Target, a JAB domain-containing protein from Betaproteobacteria: MNSTTKLLEFRPGVWTALIADLRNRGNGCRESGAFLLGNIVNGIRVAQTWLPYDELDPLSLNYEYIRLRSEAFSKLWEICEQHHMQVVADVHTHPRGPGQSPSDRANPMIGLAGHMALIIPRFAQGNVTPADVSVNVYLGAKRWESHFGQQAVVLIKLPSGEI

Starting design, an 89-residue minibinder: MKEELKEGLKDKEFRKKAVEAMMEVFGEEGMDEQEAASTLFMLGTSDDFSEDYDKIVKQKAKESKDGKLSEDKVKLLLEKVVVKAFEEQ

The site had two parts: a helical face of the target bearing F73, L76 and W77, edged by acidic E78 and E81, and the target loops spanning N107 to A113 and around A141. Binder helix 3 lay across both parts, with helices 1 and 2 near the helical face and helix 4 against the loops.

All structures and binding effects were computed, not measured, and may be mistaken. Residues below are the binder's unless marked as the target's.

## Mutant 1: I56A

The predicted result of I56A was essentially unaffected binding. In helix 4, I56 had rested against target L112, which alanine scarcely reached. M42 also lost that leucine, while R15 gained a salt bridge to target E81. The shifts may have offset one another, and the starting design was retained.

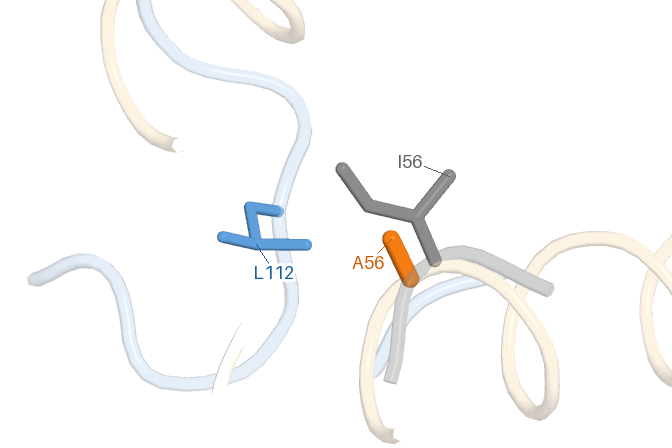
I56A beside target L112, with the old side chain gray, the new one orange and the target blue. Each close-up shows one of several predicted models, with close polar atoms joined by dashes; some don't hold up in repeat predictions, and the text doesn't count them.

## Mutant 2: F86K

Carrying F86K, the binder was expected to attach more firmly. Neither side chain at this helix 5 position made a lasting target contact. Elsewhere, K12 settled against target E78 and R15 paired with target E81, but nothing at the changed position explained the gain. This became the best design so far.

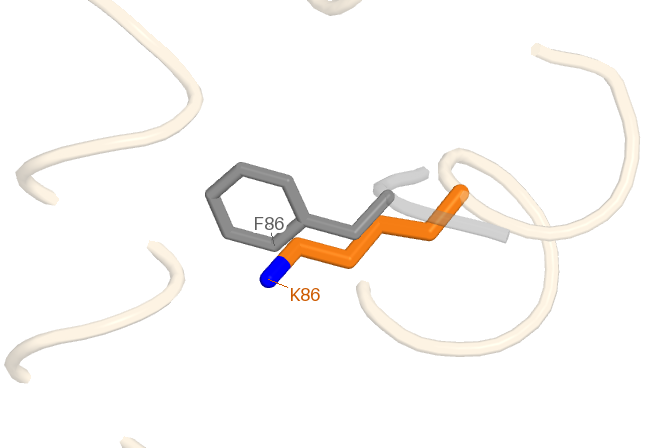
F86K, with no target residue near enough to be drawn.

## Mutant 3: Q34K/T39L

After Q34K/T39L, the computed affinity was higher. In helix 3, Q34 had touched target F73 and hydrogen-bonded to the backbone of target L68. Lysine instead bonded to the backbone of target N107 and P108 and lay against target M109. Leucine at 39 reached target G111 and L112, where threonine had held no steady contact, and S38 gained a backbone hydrogen bond to target G111, although E33 lost one to target S70.

An amine suits backbone carbonyls and leucine suits a nonpolar neighbor, so either change could have helped. Both were carried forward.

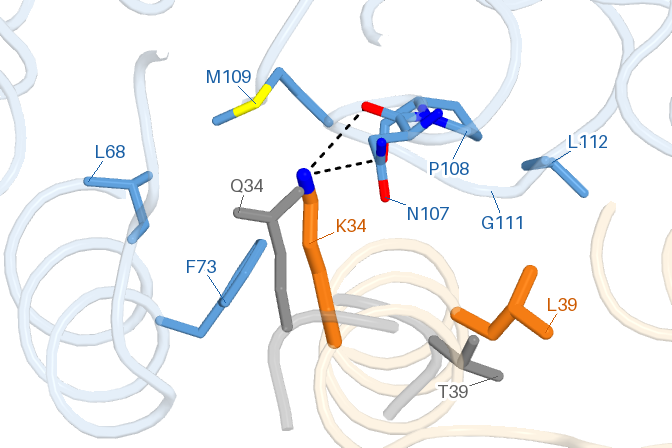
Q34K/T39L with target L68, F73, N107, P108, M109, G111 and L112.

## Mutant 4: L40V/T45S

For L40V/T45S, the prediction was poorer binding. Both changes shortened helix 3 side chains near target W77. Serine still met the ring, but valine gave up leucine's glancing contact. L9 also left the ring, and R15 lost its salt bridge to target E81. Thinner packing around the tryptophan was a plausible cause, and neither change was kept.

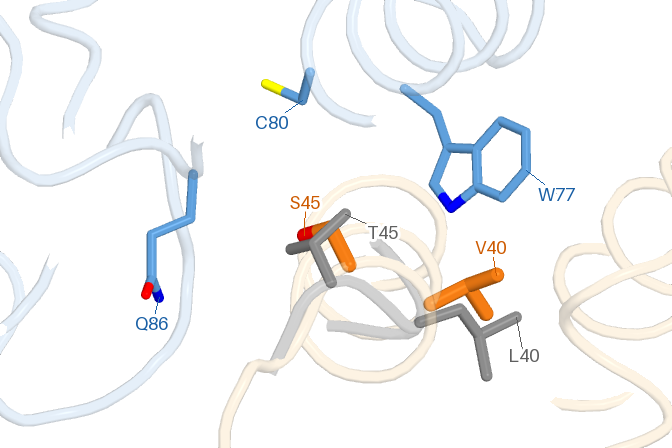
L40V/T45S with target W77, C80 and Q86.

## Mutant 5: G44M/Q59L

With G44M/Q59L, the binder was predicted to attach far less firmly. No reliable bound arrangement emerged, so only the old contacts could be read. G44 in helix 3 had grazed target W77, while Q59 in helix 4 had hydrogen-bonded to the backbone of target G111 and A113. Methionine may have crowded the tryptophan, and a leucine side chain cannot form such bonds. The pair was dropped.

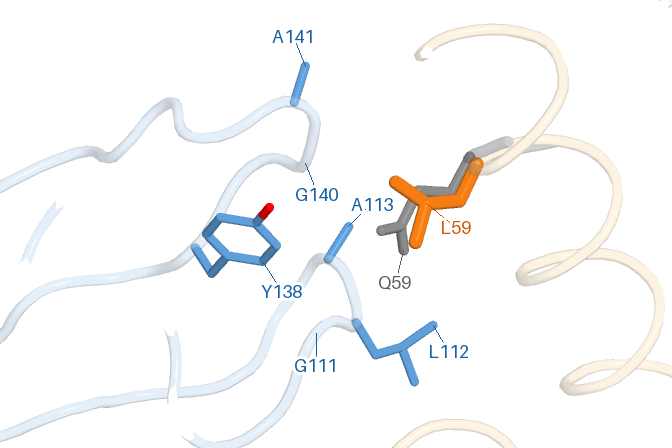
Q59L with target G111, L112, A113 and G140.

## Mutant 6: E63M

After E63M, the modelled affinity was lower. The helix 4 glutamate had touched target G140 and A141 and hydrogen-bonded to the latter's backbone. Methionine kept only the packing against target A141, and Q59 stopped packing against target A113. This edge of the site appeared to prefer a good hydrogen-bond acceptor, and E63 stayed.

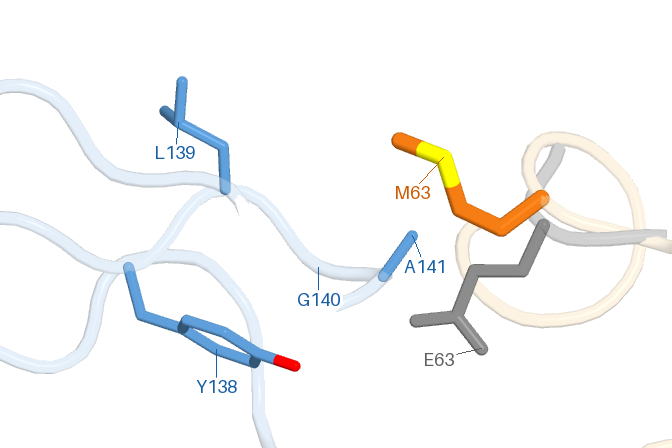
E63M with target Y138, L139, G140 and A141.

## Mutant 7: R15K

R15K left predicted binding about the same. Like arginine, lysine reached from helix 2 to lie on target W77 and form a salt bridge with target E81. Either long chain ending in a positive charge seemed adequate for this aromatic and acidic pair. The best design so far kept R15.

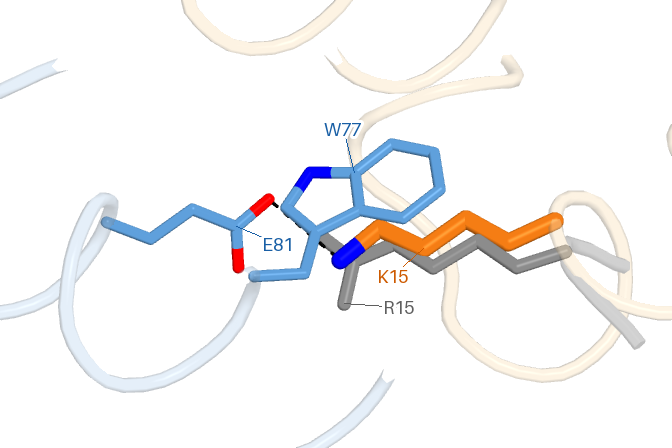
R15K with target W77 and E81.

## Mutant 8: F41Y

Carrying F41Y, the binder was expected to hold far less firmly. From helix 3, F41 had nestled among target F73, L76, W77, C80 and V87. Tyrosine added a hydrogen bond to the backbone of target V87 and touched target I110, but lost target F73. Accommodating the hydroxyl probably displaced the ring in this nonpolar pocket, at a cost the new bond could not repay. F41 was retained.

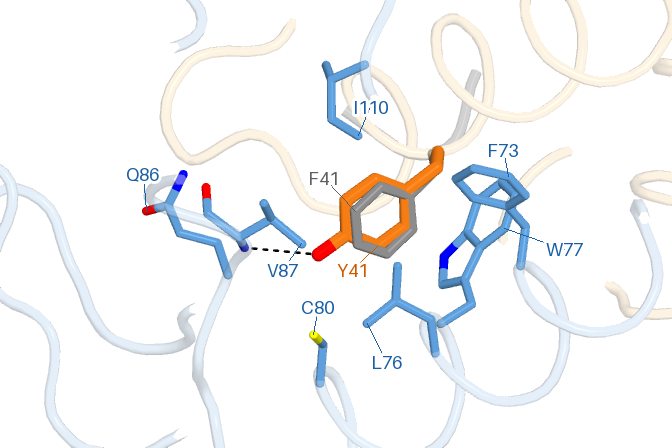
F41Y among target F73, L76, W77, C80, V87 and I110.

## Mutant 9: E51V/Q59L

After E51V/Q59L, the computed affinity was much lower. The complex could not be modelled with confidence. Of these helix 4 residues, E51 had touched only target M1, whereas Q59 had bonded to the target's loop backbone and lain against target L112, A113 and G140. The recurring Q59L was the likelier cause, and both changes were set aside.

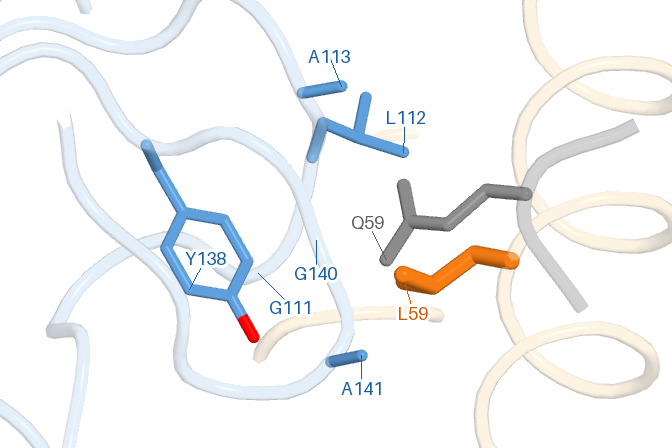
Q59L beside target G111 to A113, Y138, G140 and A141.

## Mutant 10: R15W/Q59L

The prediction for R15W/Q59L was far poorer binding. Again the binder could not be placed reliably, and the pair was discarded. Tryptophan lacked the charge that had paired R15 with target E81, which may have contributed. Still, the same result with three different partners pointed to Q59L, although it was not tested alone.

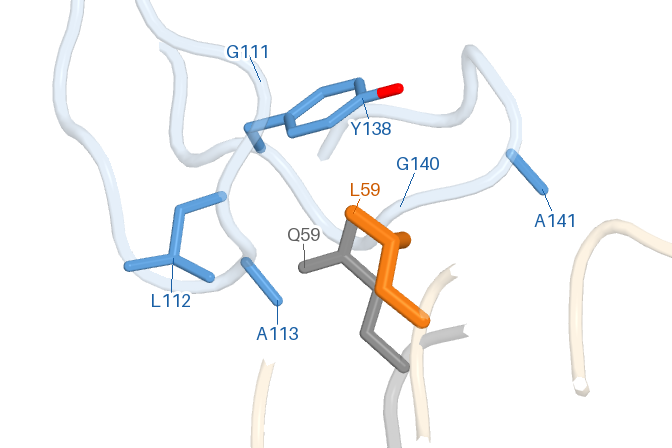
Q59L with target residues including G111, A113 and G140.

## Mutant 11: R15H

With R15H, the binder was predicted to attach less firmly. Histidine stayed against target W77 but made no salt bridge to target E81. Since lysine had preserved both interactions without penalty, the shorter, mostly neutral histidine probably lacked the necessary reach and charge. R15 remained.

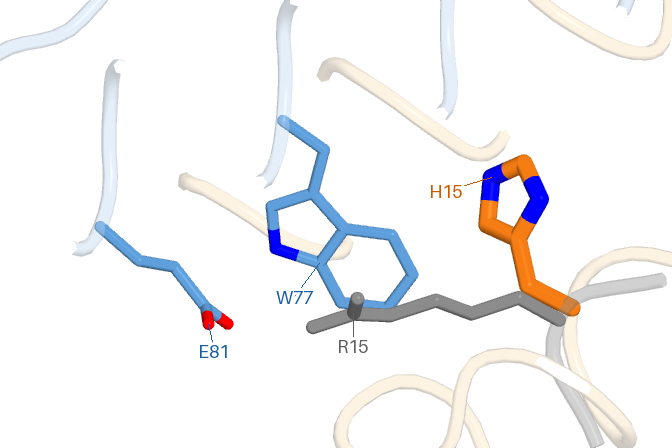
R15H with target W77 and E81.

## Mutant 12: D47S/E51R

After D47S/E51R, the modelled affinity was about the same. Serine at loop position 47 brushed target Q86 just as aspartate had, and arginine at 51 gave up the contact with target M1. These peripheral positions seemed to tolerate a sizeable shift in charge. Neither change was adopted.

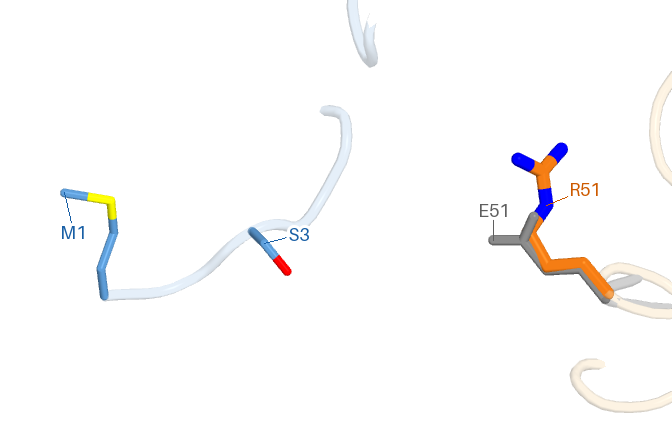
E51R with target M1 and S3.

## Mutant 13: D48F/E63G

D48F/E63G gave much poorer predicted binding. Loop residue D48 had only skimmed target M1, and phenylalanine found no steady partner. Glycine at 63 lost the hydrogen bond to target A141 and the packing against target G140. Farther away, L9 left target W77, and R15 switched from target E81 to target E78, which lost its salt bridge to K12.

The loss at 63 echoed E63M, and glycine may also have loosened helix 4, but a share for D48F could not be excluded. Both were dropped.

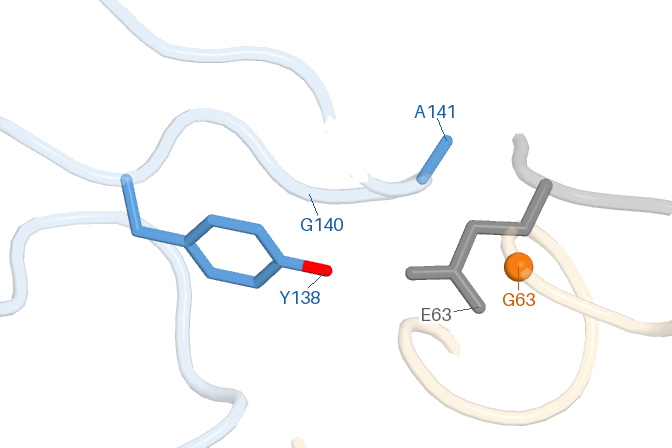
E63G with target Y138, G140 and A141.

## Mutant 14: S38I/K55M

Carrying S38I/K55M, the binder was expected to attach far less firmly. Isoleucine at 38 still touched target F73 and I110 but lost serine's hydrogen bond to the backbone of target G111. Along the same helix, K34 parted from target N107 and M109, and L39 from target G111. In helix 4, methionine reached target T4 and A113, where lysine had only grazed target L112. The branched isoleucine may have pushed the target loop away, though its effect was not isolated. Neither change was kept.

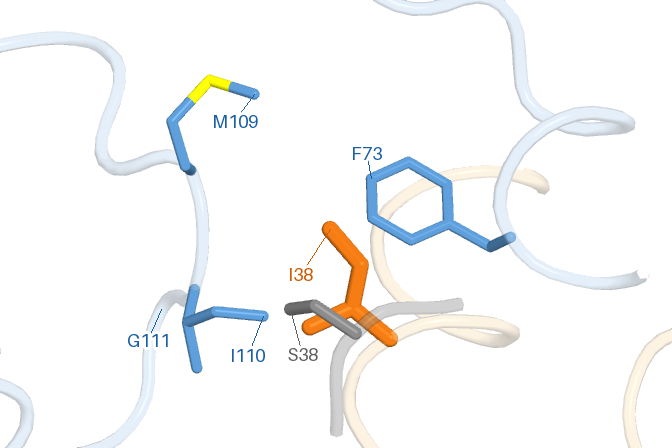
S38I with target F73, M109, I110 and G111.

## Mutant 15: M42Y/S46F

After M42Y/S46F, the computed affinity was far lower. M42 in helix 3 had lain against target I110 and L112. Tyrosine kept only the leucine contact and bonded to the backbone of target V87, while F41 lost target F73. At loop position 46, phenylalanine gave up serine's faint contact with target Q86. A rigid ring at 42 may have fitted less well than flexible methionine, though S46F could also have mattered. The pair was rejected.

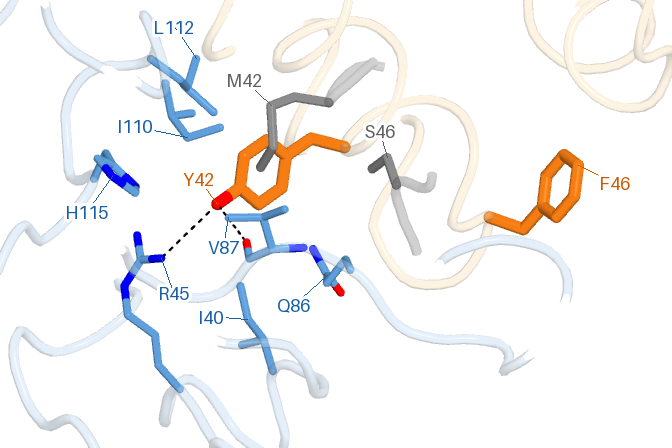
M42Y/S46F with target residues including Q86, V87, I110 and L112.

## Mutant 16: L39N

The predicted result of L39N was far poorer binding. Leucine had covered target G111 and L112, whereas asparagine hardly reached the glycine. S38 lost its hydrogen bond to target G111, and Q59 its packing against target L112 and A113. A nonpolar side chain at 39 thus appeared to support its neighbors' hold on the loop, and L39 stayed.

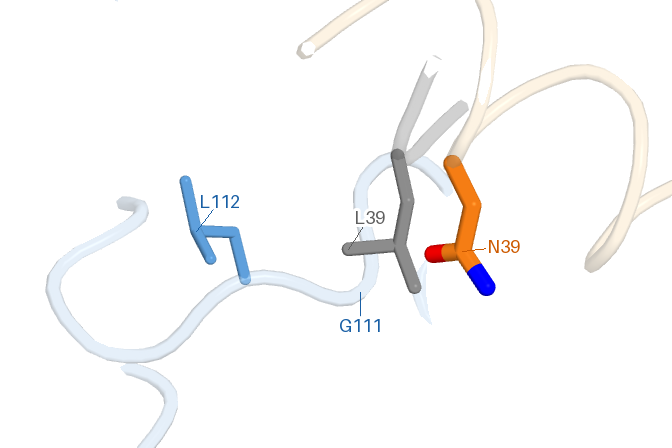
L39N with target G111 and L112.

## Mutant 17: T45W

With T45W, the binder was predicted to hold less firmly. Threonine had touched target W77, and tryptophan extended to target C80 and E81 as well, but R15 lost its salt bridge to that glutamate. The large ring may have intruded on the charge pair, outweighing the added packing. T45 was retained.

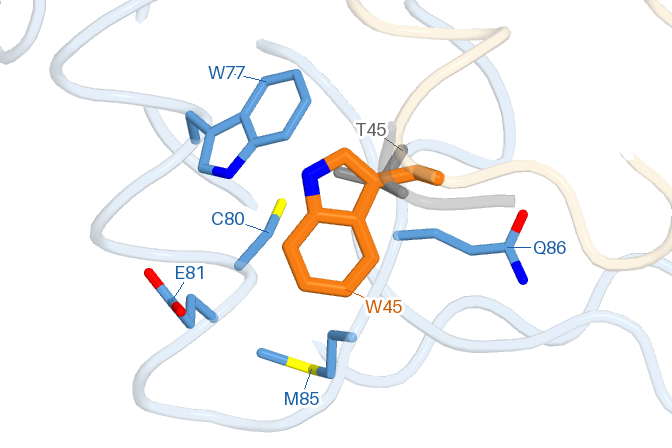
T45W with target W77, C80, E81, M85 and Q86.

## Mutant 18: D52I

After D52I, the modelled affinity was higher. Aspartate at this helix 4 position had made no lasting contact, whereas isoleucine rested against target L112, and F41 additionally reached target I110. Replacing a charge with a hydrocarbon probably extended the nonpolar cover that L39 and M42 gave target L112. The change was kept.

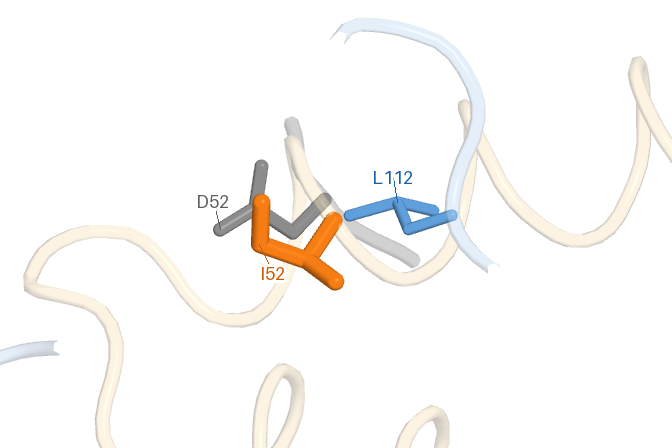
D52I with target L112.

## The final design and the target's preferences

The best design overall carried Q34K/T39L/D52I/F86K and ranked far above the start in predicted binding, with a confidently modelled interface.

Final sequence: MKEELKEGLKDKEFRKKAVEAMMEVFGEEGMDEKEAASLLFMLGTSDDFSEIYDKIVKQKAKESKDGKLSEDKVKLLLEKVVVKAKEEQ

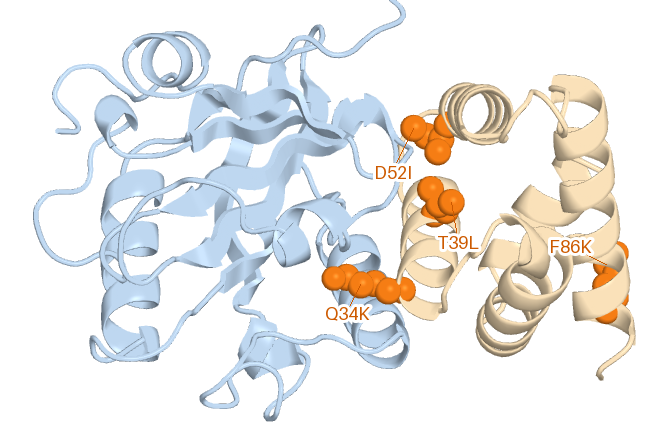
The final complex, with the target pale blue, the binder pale orange and the side chains that differ from the start as orange spheres.

The predictions favored a nonpolar core bordered by hydrogen bonds to the target's backbone. The core comprised phenylalanine at 41, in the pocket by target F73 and W77, and aliphatic side chains at 39, 42 and 52 around target L112. Along the target loops, they favored a small hydroxyl-bearing residue at 38, glutamine at 59 and glutamate at 63, with lysine at 34 also bonding to backbone. The evidence for 34, 38 and 59 came only from paired changes. Beside target W77 and E81, they favored arginine or lysine at 15 and a modest threonine at 45.

They disfavored a hydroxyl on the ring at 41, a polar residue at 39, tryptophan at 45 and loss of the charge at 15 or the acceptor at 63. Less certainly, they argued against leucine at 59 and added bulk at 38 or 42.